User: The target is quinol monooxygenase from Halobacteria.

Target sequence: MIVVHTSIPIDPDRYDDALAIVADLAERSRQEPGVVTYHATTDVTDEHTVRFFEQYEDRSAWEAHADSDHLQQFEARLPELVAGEMETVSVTGGDRRAYTFTTDDLETTDPETDYLDSETEEP

Starting minibinder: SSEARRQALIYFAPLYSFIQLLESEEDKRELFDLMDEQLDAVEAGEVTPQEAKKRVLDKLREK

Predicted starting complex, target first:
């Protein structure tokens, strides 16, 4: 498992153009084999910073993404879009665990809906 | 040119971050030295930023 987080401050005058390009990058990247997660987001308290959250199954998947045409096309546009220092953080190892829930799940947190609480059963 | 060097640095950022995770200090040194060589070549107009990225990524794949 490889996790990458990248932050890119964007020129406010180019922000709408940047979002369109970022959206295309994210959509294409999600289709790559071995890309588990590819989120392109903004920061609600720093609205002109684009943040990528990326998860890859293995190094081979990360390498294929790094070599992809759609990443290169995005990176080629960055000099005209970027407004400051970028940061990228890479982490390797660990197990991925995911849990999906809805507000209905939160309202039904009673153990009886998901667990074998068959009454009076001891461990 | 300094524009070309800047573009190469953009291409290098995710590679640099990943290379720091390698366990072999010799492999890291080799890759960082290659990156420095490629940045000089890019600034001199001998290599495009895209070519420089490809050379570093190909070398990394060997490790």
């Amino acid at each position: 498992m490889i996790v990458v987080h990248t932050s890119i401050p964007i020129d406010p005058d180019r922000y709408d153009d940047a979002l369109a390009i970022v959206a295309d990058l994210a959509e294409r990247s999600r289709q790559e084999p071995g890309v588990v997660t590819y989120h392109a987001t903004t920061d609600v308290t720093d609205e002109h910073t684009v943040r990528f959250f990326e998860q890859y199954e293995d190094r081979s998947a990360w390498e294929a993404h790094a070599d992809s045409d759609h990443l290169q096309q995005f990176e080629a546009r960055l000099p005209e879009l970027v407004a400051g220092e970028m940061e990228t953080v890479s982490v390797t190892g660990g197990d991925r665990r995911a849990y999906t829930f809805t507000t209905d799940d939160l309202e039904t947190t009673d153990p009886e809906t998901d667990y074998l609480d068959s009454e009076t059963e001891e461990p | 040119s300094s524009e070309a060097r800047r573009q190469a640095l953009i291409y290098f950022a995710p590679l640099y971050s990943f290379i720091q995770l390698l366990e072999s200090e010799e492999d890291k040194r080799e890759l960082f030295d290659l990156m420095d060589e490629q940045l000089d070549a890019v600034e001199a107009g001998e290599v495009t930023p895209q070519e420089a990225k490809k050379r570093v990524l190909d070398k990394l794949r060997e490790k």

All structures and binding outcomes here are predictions from a modelled interface, not measurements.

What happens with L21F and L57R? Binder L21 rests on target S90, V91 and T92, and binder L57 on target A66 and D67.

Advisor: Predicted affinity falls sharply, so the starting design remains the parent sequence. No reliable binding arrangement emerges. Added bulk or charge could be responsible.

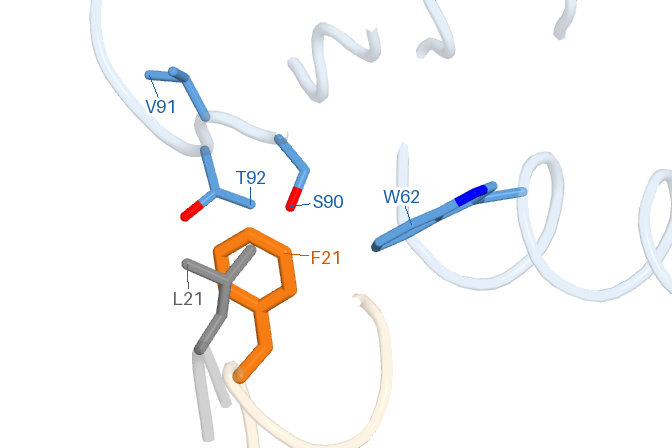
L21F beside target S90, V91 and T92, with the old side chain gray, the new one orange and target residues blue. Throughout, dashed lines are the polar contacts of just the one model drawn; the text follows the consensus of the predictions, so the two can differ.

User: What about Y11V with F18Y? Binder Y11 touches target E75, while binder F18 meets target I2, R59 and W62.

Advisor: Predicted affinity holds about level, and the parent sequence stays. Both replacements keep those contacts, and binder Q50 gains a hydrogen bond to target E75. Position 11 apparently needs no aromatic ring.

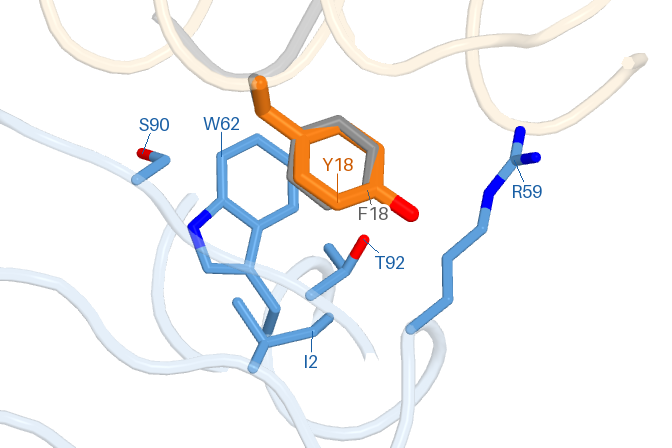
F18Y beside target I2, R59 and W62.

User: And Q7M with L15R? Binder Q7 touches target P79 and hydrogen-bonds to the target's E75 backbone, while binder L15 lies against target W62.

Advisor: There is a large fall in predicted affinity, and the binder's placement becomes uncertain. Losing the polar amide or putting charge beside tryptophan may contribute.

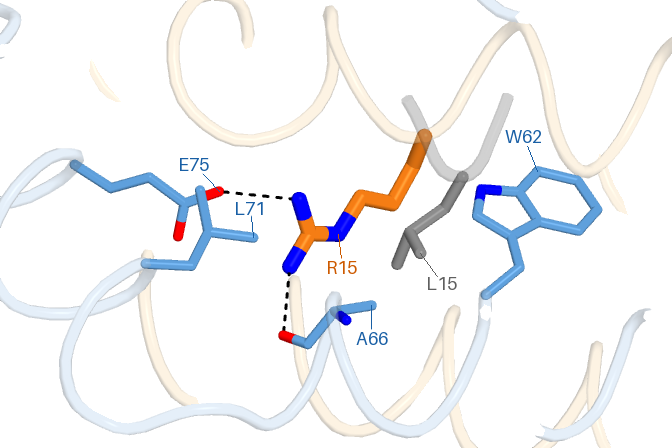
L15R near target W62, A66, L71 and E75.

User: What does L15K alone do at that contact with target W62?

Advisor: Predicted affinity falls steeply, with no dependable complex. This single edit suggests that the surface around W62 prefers a nonpolar neighbor to a charged one.

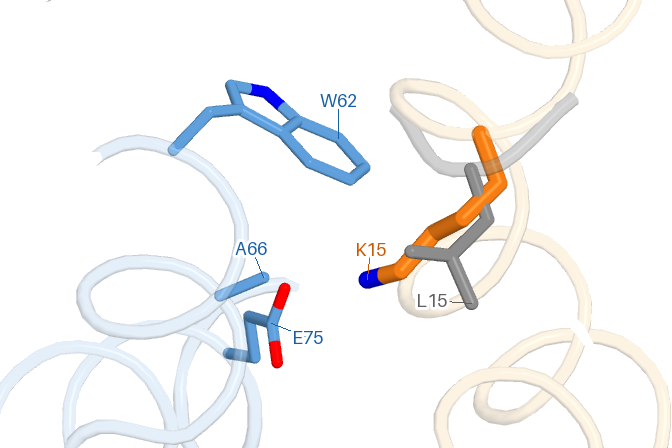
L15K near target W62, A66 and E75.

User: How about L22Q, at a binder loop residue that only grazes target R59?

Advisor: Predicted affinity falls a long way, leaving no clear binding mode. So faint a contact doesn't explain this, though leucine might support the binder's own fold.

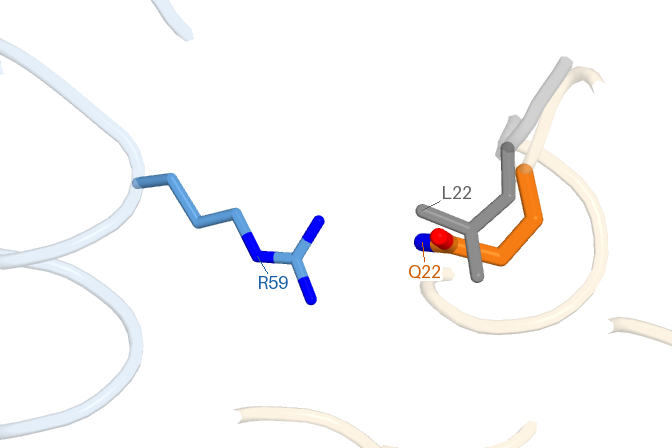
L22Q near target R59.

User: And R6V with L57I? Binder R6 skims target P79 and V82, and binder L57 touches target A66 and D67.

Advisor: Predicted affinity falls, and the variant cannot be placed reliably. Isoleucine's branching near the backbone may suit helix 3 less well, but R6V could also matter.

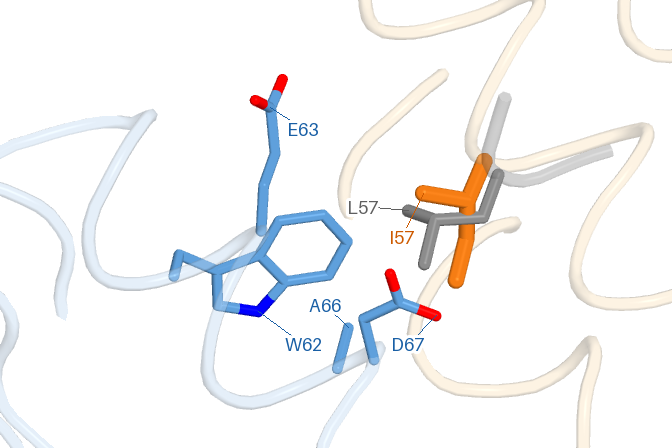
L57I beside target W62, A66 and D67.

User: What about L57M at that same site, with L60Q? Binder L60 touches target W62, and its backbone hydrogen-bonds to target R59.

Advisor: The pair brings a steep fall in predicted affinity, without a trustworthy arrangement. Glutamine may cover the tryptophan poorly, although neither edit is isolated.

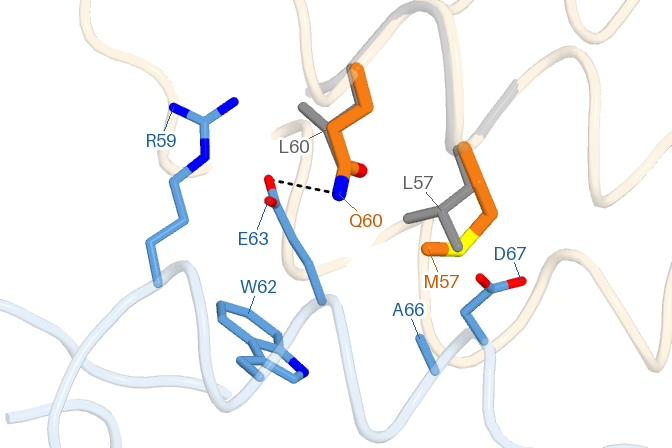
L57M and L60Q near target R59, W62, A66 and D67.

User: And S17L? Binder S17, in helix 1, hydrogen-bonds to the backbone and side chain of target S90.

Advisor: Predicted affinity falls, and the binding mode is unclear. Leucine is larger and lacks a hydroxyl, so it probably cannot replace serine against this strand.

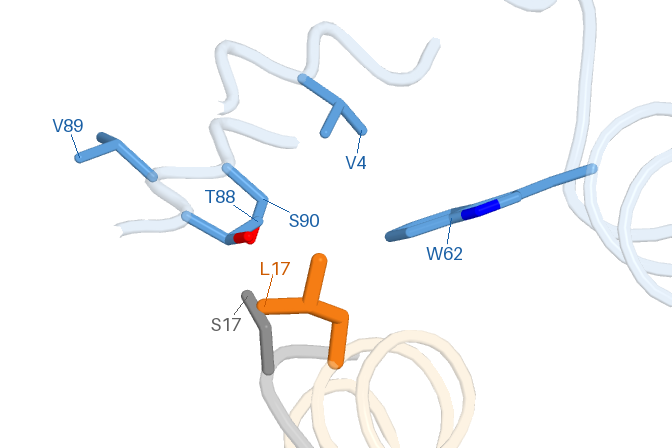
S17L beside target T88, V89 and S90.

User: What about F18G with R61F? Binder F18 meets target I2, R59 and W62, and binder R61 forms salt bridges with target E63 and D67.

Advisor: Predicted affinity falls heavily, and no convincing complex appears. Removing an aromatic contact and the charge facing two acids could each be costly.

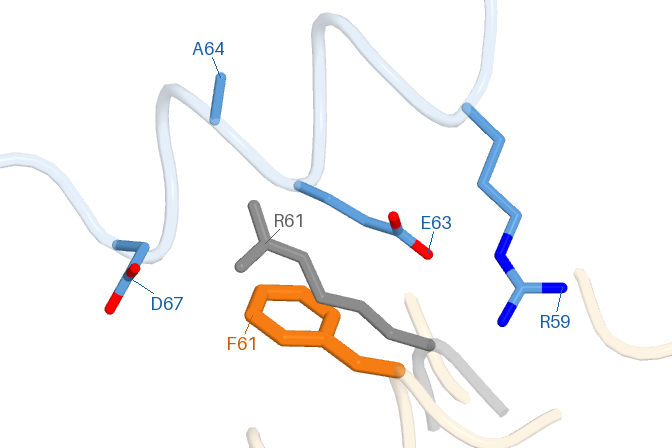
R61F near target E63 and D67.

User: And Q7T with S24D? Binder Q7 contacts target P79 and the E75 backbone, while binder loop residue S24 has no consistent partner on the target.

Advisor: Predicted affinity rises, and this variant becomes the parent sequence. T7 keeps the P79 contact but loses the hydrogen bond, and D24 remains unengaged. Binder R6 and Y11 gain hydrogen bonds to the backbones of target P79 and E75, respectively. The shorter threonine may let helix 1 settle differently, though S24D could contribute.

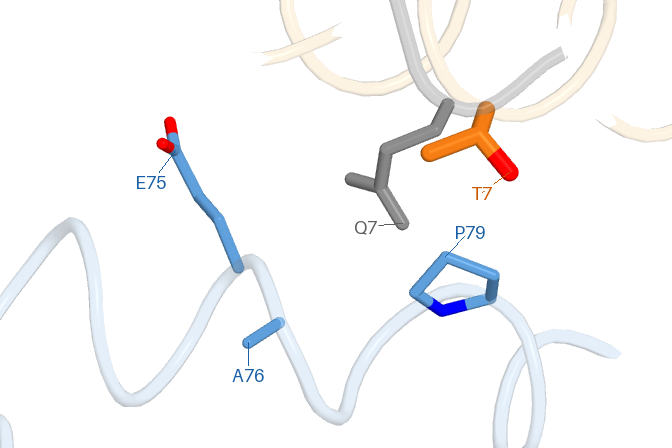
Q7T beside target E75, A76 and P79.

User: What about Y11R with D24S? Binder Y11 now touches target E75 and bonds to its backbone, while binder D24 makes no lasting target contact.

Advisor: Predicted affinity falls. R11 trades the backbone bond for a salt bridge with E75, and binder S17 loses its bond to target S90's backbone. The new charge pair apparently cannot offset the other changes.

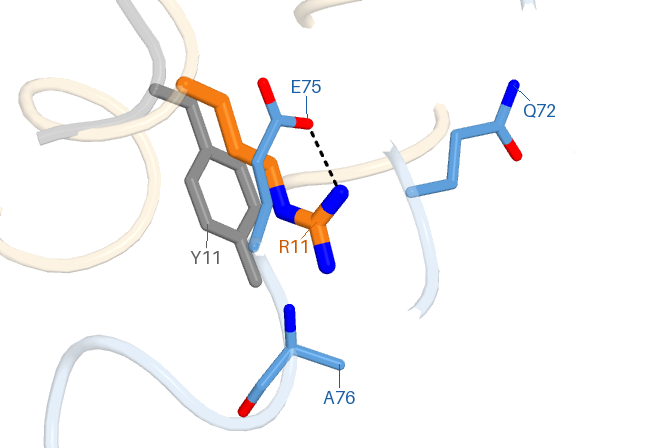
Y11R near target Q72, E75 and A76.

User: And Q50R with L57A? Binder Q50 hydrogen-bonds to target Q72, and binder L57 lies against target A66 and D67.

Advisor: The fall in predicted affinity is large, with no reliable placement. Alanine may leave a gap beneath helix 3, but arginine's share is unknown.

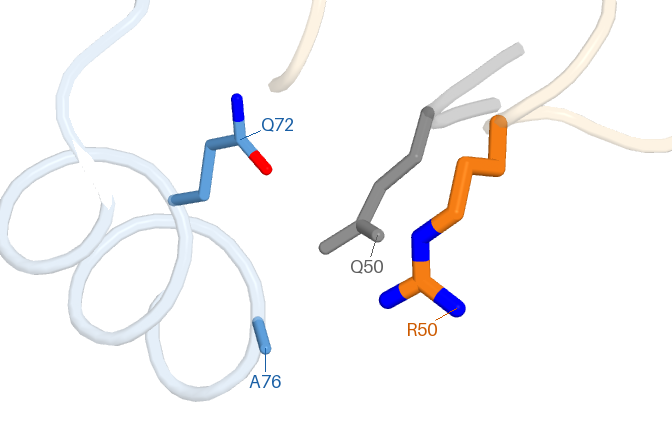
Q50R near target Q72 and A76.

User: How about Y11N with L21Y? The old residues contact target E75 and the target's S90–T92 stretch, respectively.

Advisor: Predicted affinity falls sharply. N11 touches E75 without the backbone bond, Y21 only brushes S90, and binder S17 loses its bonds to target S90. The bulky tyrosine may push helix 1 off the strand.

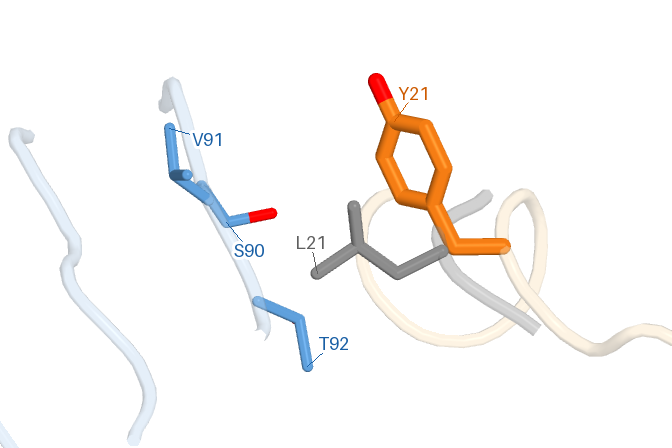
L21Y beside target S90, V91 and T92.

User: And A13N with Q50F? Binder A13 hardly reaches target T88, while binder Q50 touches and hydrogen-bonds to target Q72.

Advisor: Predicted affinity rises, and both edits join the parent sequence. N13 meets target M86 and hydrogen-bonds to T88's backbone and side chain, while F50 touches Q72 without a hydrogen bond. Asparagine's amide plausibly secures the strand, though phenylalanine may help too.

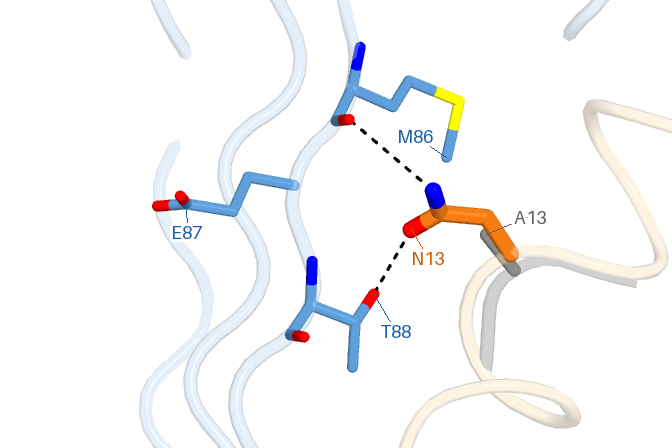
A13N beside target M86, E87 and T88.

User: What about L21R with K54D? Binder L21 covers target S90–T92, and binder K54 forms a salt bridge with target D67.

Advisor: Predicted affinity falls far, and the complex is poorly defined. Aspartate could repel D67, and arginine may fit leucine's site badly.

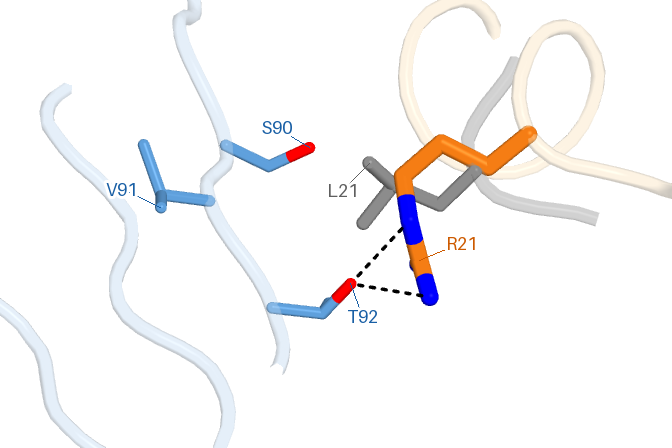
L21R beside target S90, V91 and T92.

User: And T7Q with N13A? Binder T7 touches target P79, and binder N13 engages target M86 and T88.

Advisor: These reversions cause a large fall in predicted affinity. Q7 regains its bond to target E75's backbone, but A13 scarcely reaches T88, and binder R6, Y11 and S17 lose bonds to the target backbone. The two positions seem to support a wider network.

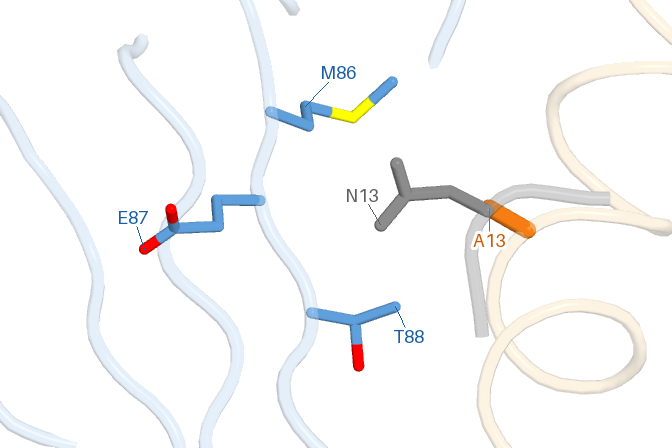
N13A beside target M86, E87 and T88.

User: How about L15I with K54M? Binder L15 touches target W62, and binder K54 pairs with target D67.

Advisor: Predicted affinity is essentially unchanged, so the parent sequence stays. Both contacts become marginal, suggesting that this salt bridge is dispensable and that position 15 tolerates another nonpolar residue.

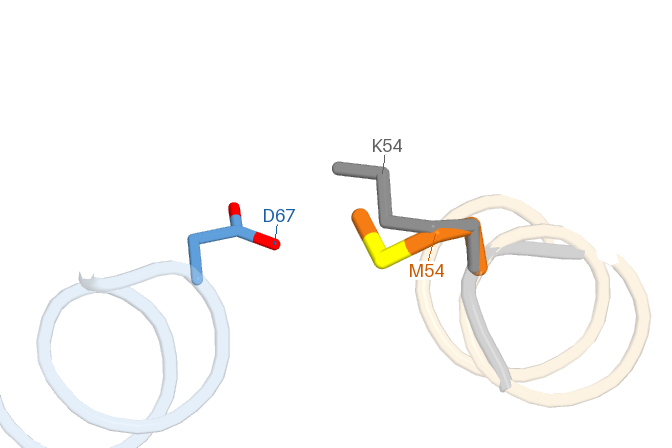
K54M near target D67.

User: And Y11I alone? Binder Y11 lies against target E75 and bonds to its backbone.

Advisor: Predicted affinity rises, and Y11I enters the parent sequence. I11 still touches E75 but lacks the hydrogen bond, and binder R61 no longer presses against target E63. The contacts don't explain the gain.

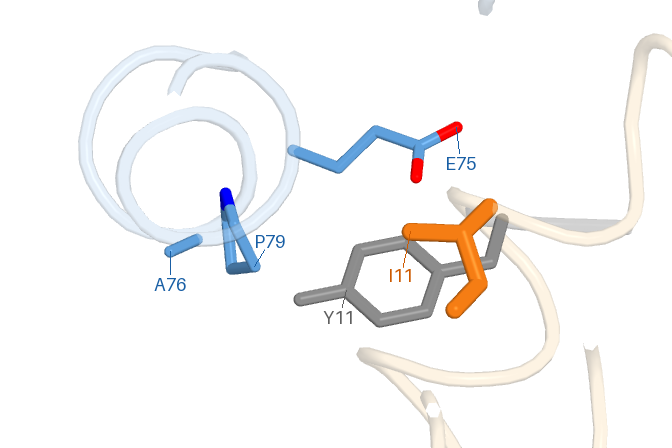
Y11I beside target E75, A76 and P79.

User: What about L21F with L60V? Binder L21 covers target S90–T92, while binder L60 touches target W62 and bonds through its backbone to target R59.

Advisor: Predicted affinity falls steeply. F21 keeps the strand contacts and V60 the backbone bond, but binder positions 15 and 60 lose their packing against W62. Binder N13 and S17 also lose bonds to target T88's backbone. Together, the size changes may shift both helices.

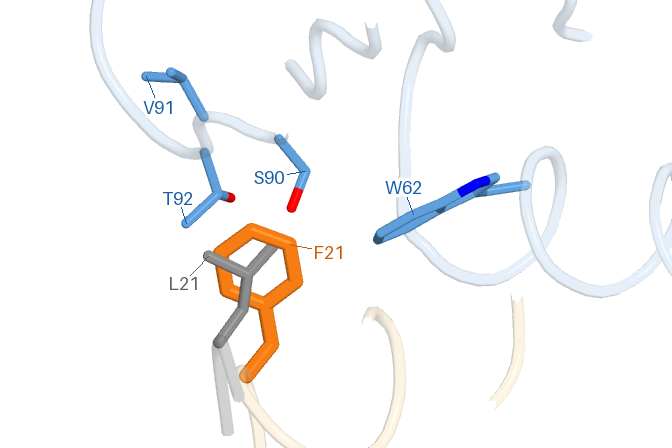
L21F near target W62, S90, V91 and T92.

User: Which design comes out best overall?

Advisor: The variant carrying Q7T, Y11I, A13N, S24D and Q50F, whose predicted affinity is far above the starting design's.

Final sequence: SSEARRTALIIFNPLYSFIQLLEDEEDKRELFDLMDEQLDAVEAGEVTPFEAKKRVLDKLREK

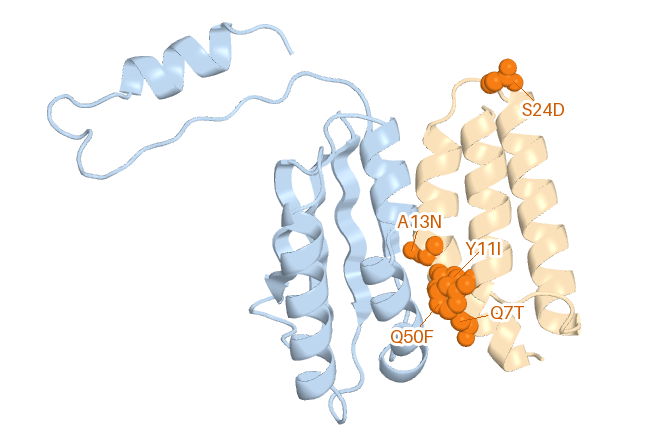
The final complex, with the target pale blue, the binder pale orange and side chains that differ from the start as orange spheres.

User: What does this target want from a binder?

Advisor: The predictions favor nonpolar cover for target W62, supplied by binder L15, F18, L57 and L60. Along the target's T88–T92 strand, they favor small hydrogen-bonding residues, binder N13 and S17, followed by leucine at 21. Compact binder T7, I10 and I11 meet the surface around target E75, P79 and M86.

On helix 3, binder F50 covers target Q72, E75 and A76. Positive residues face target acids, with binder K53 pairing with E75 and binder R61 with E63 and D67, while binder K54's salt bridge appears optional.

The predictions argue against positive charge at binder position 15, leucine at 17 and glutamine at 22. Paired edits also suggest, less firmly, avoiding aromatic or charged residues at 21 and replacements for the leucines at 57 and 60.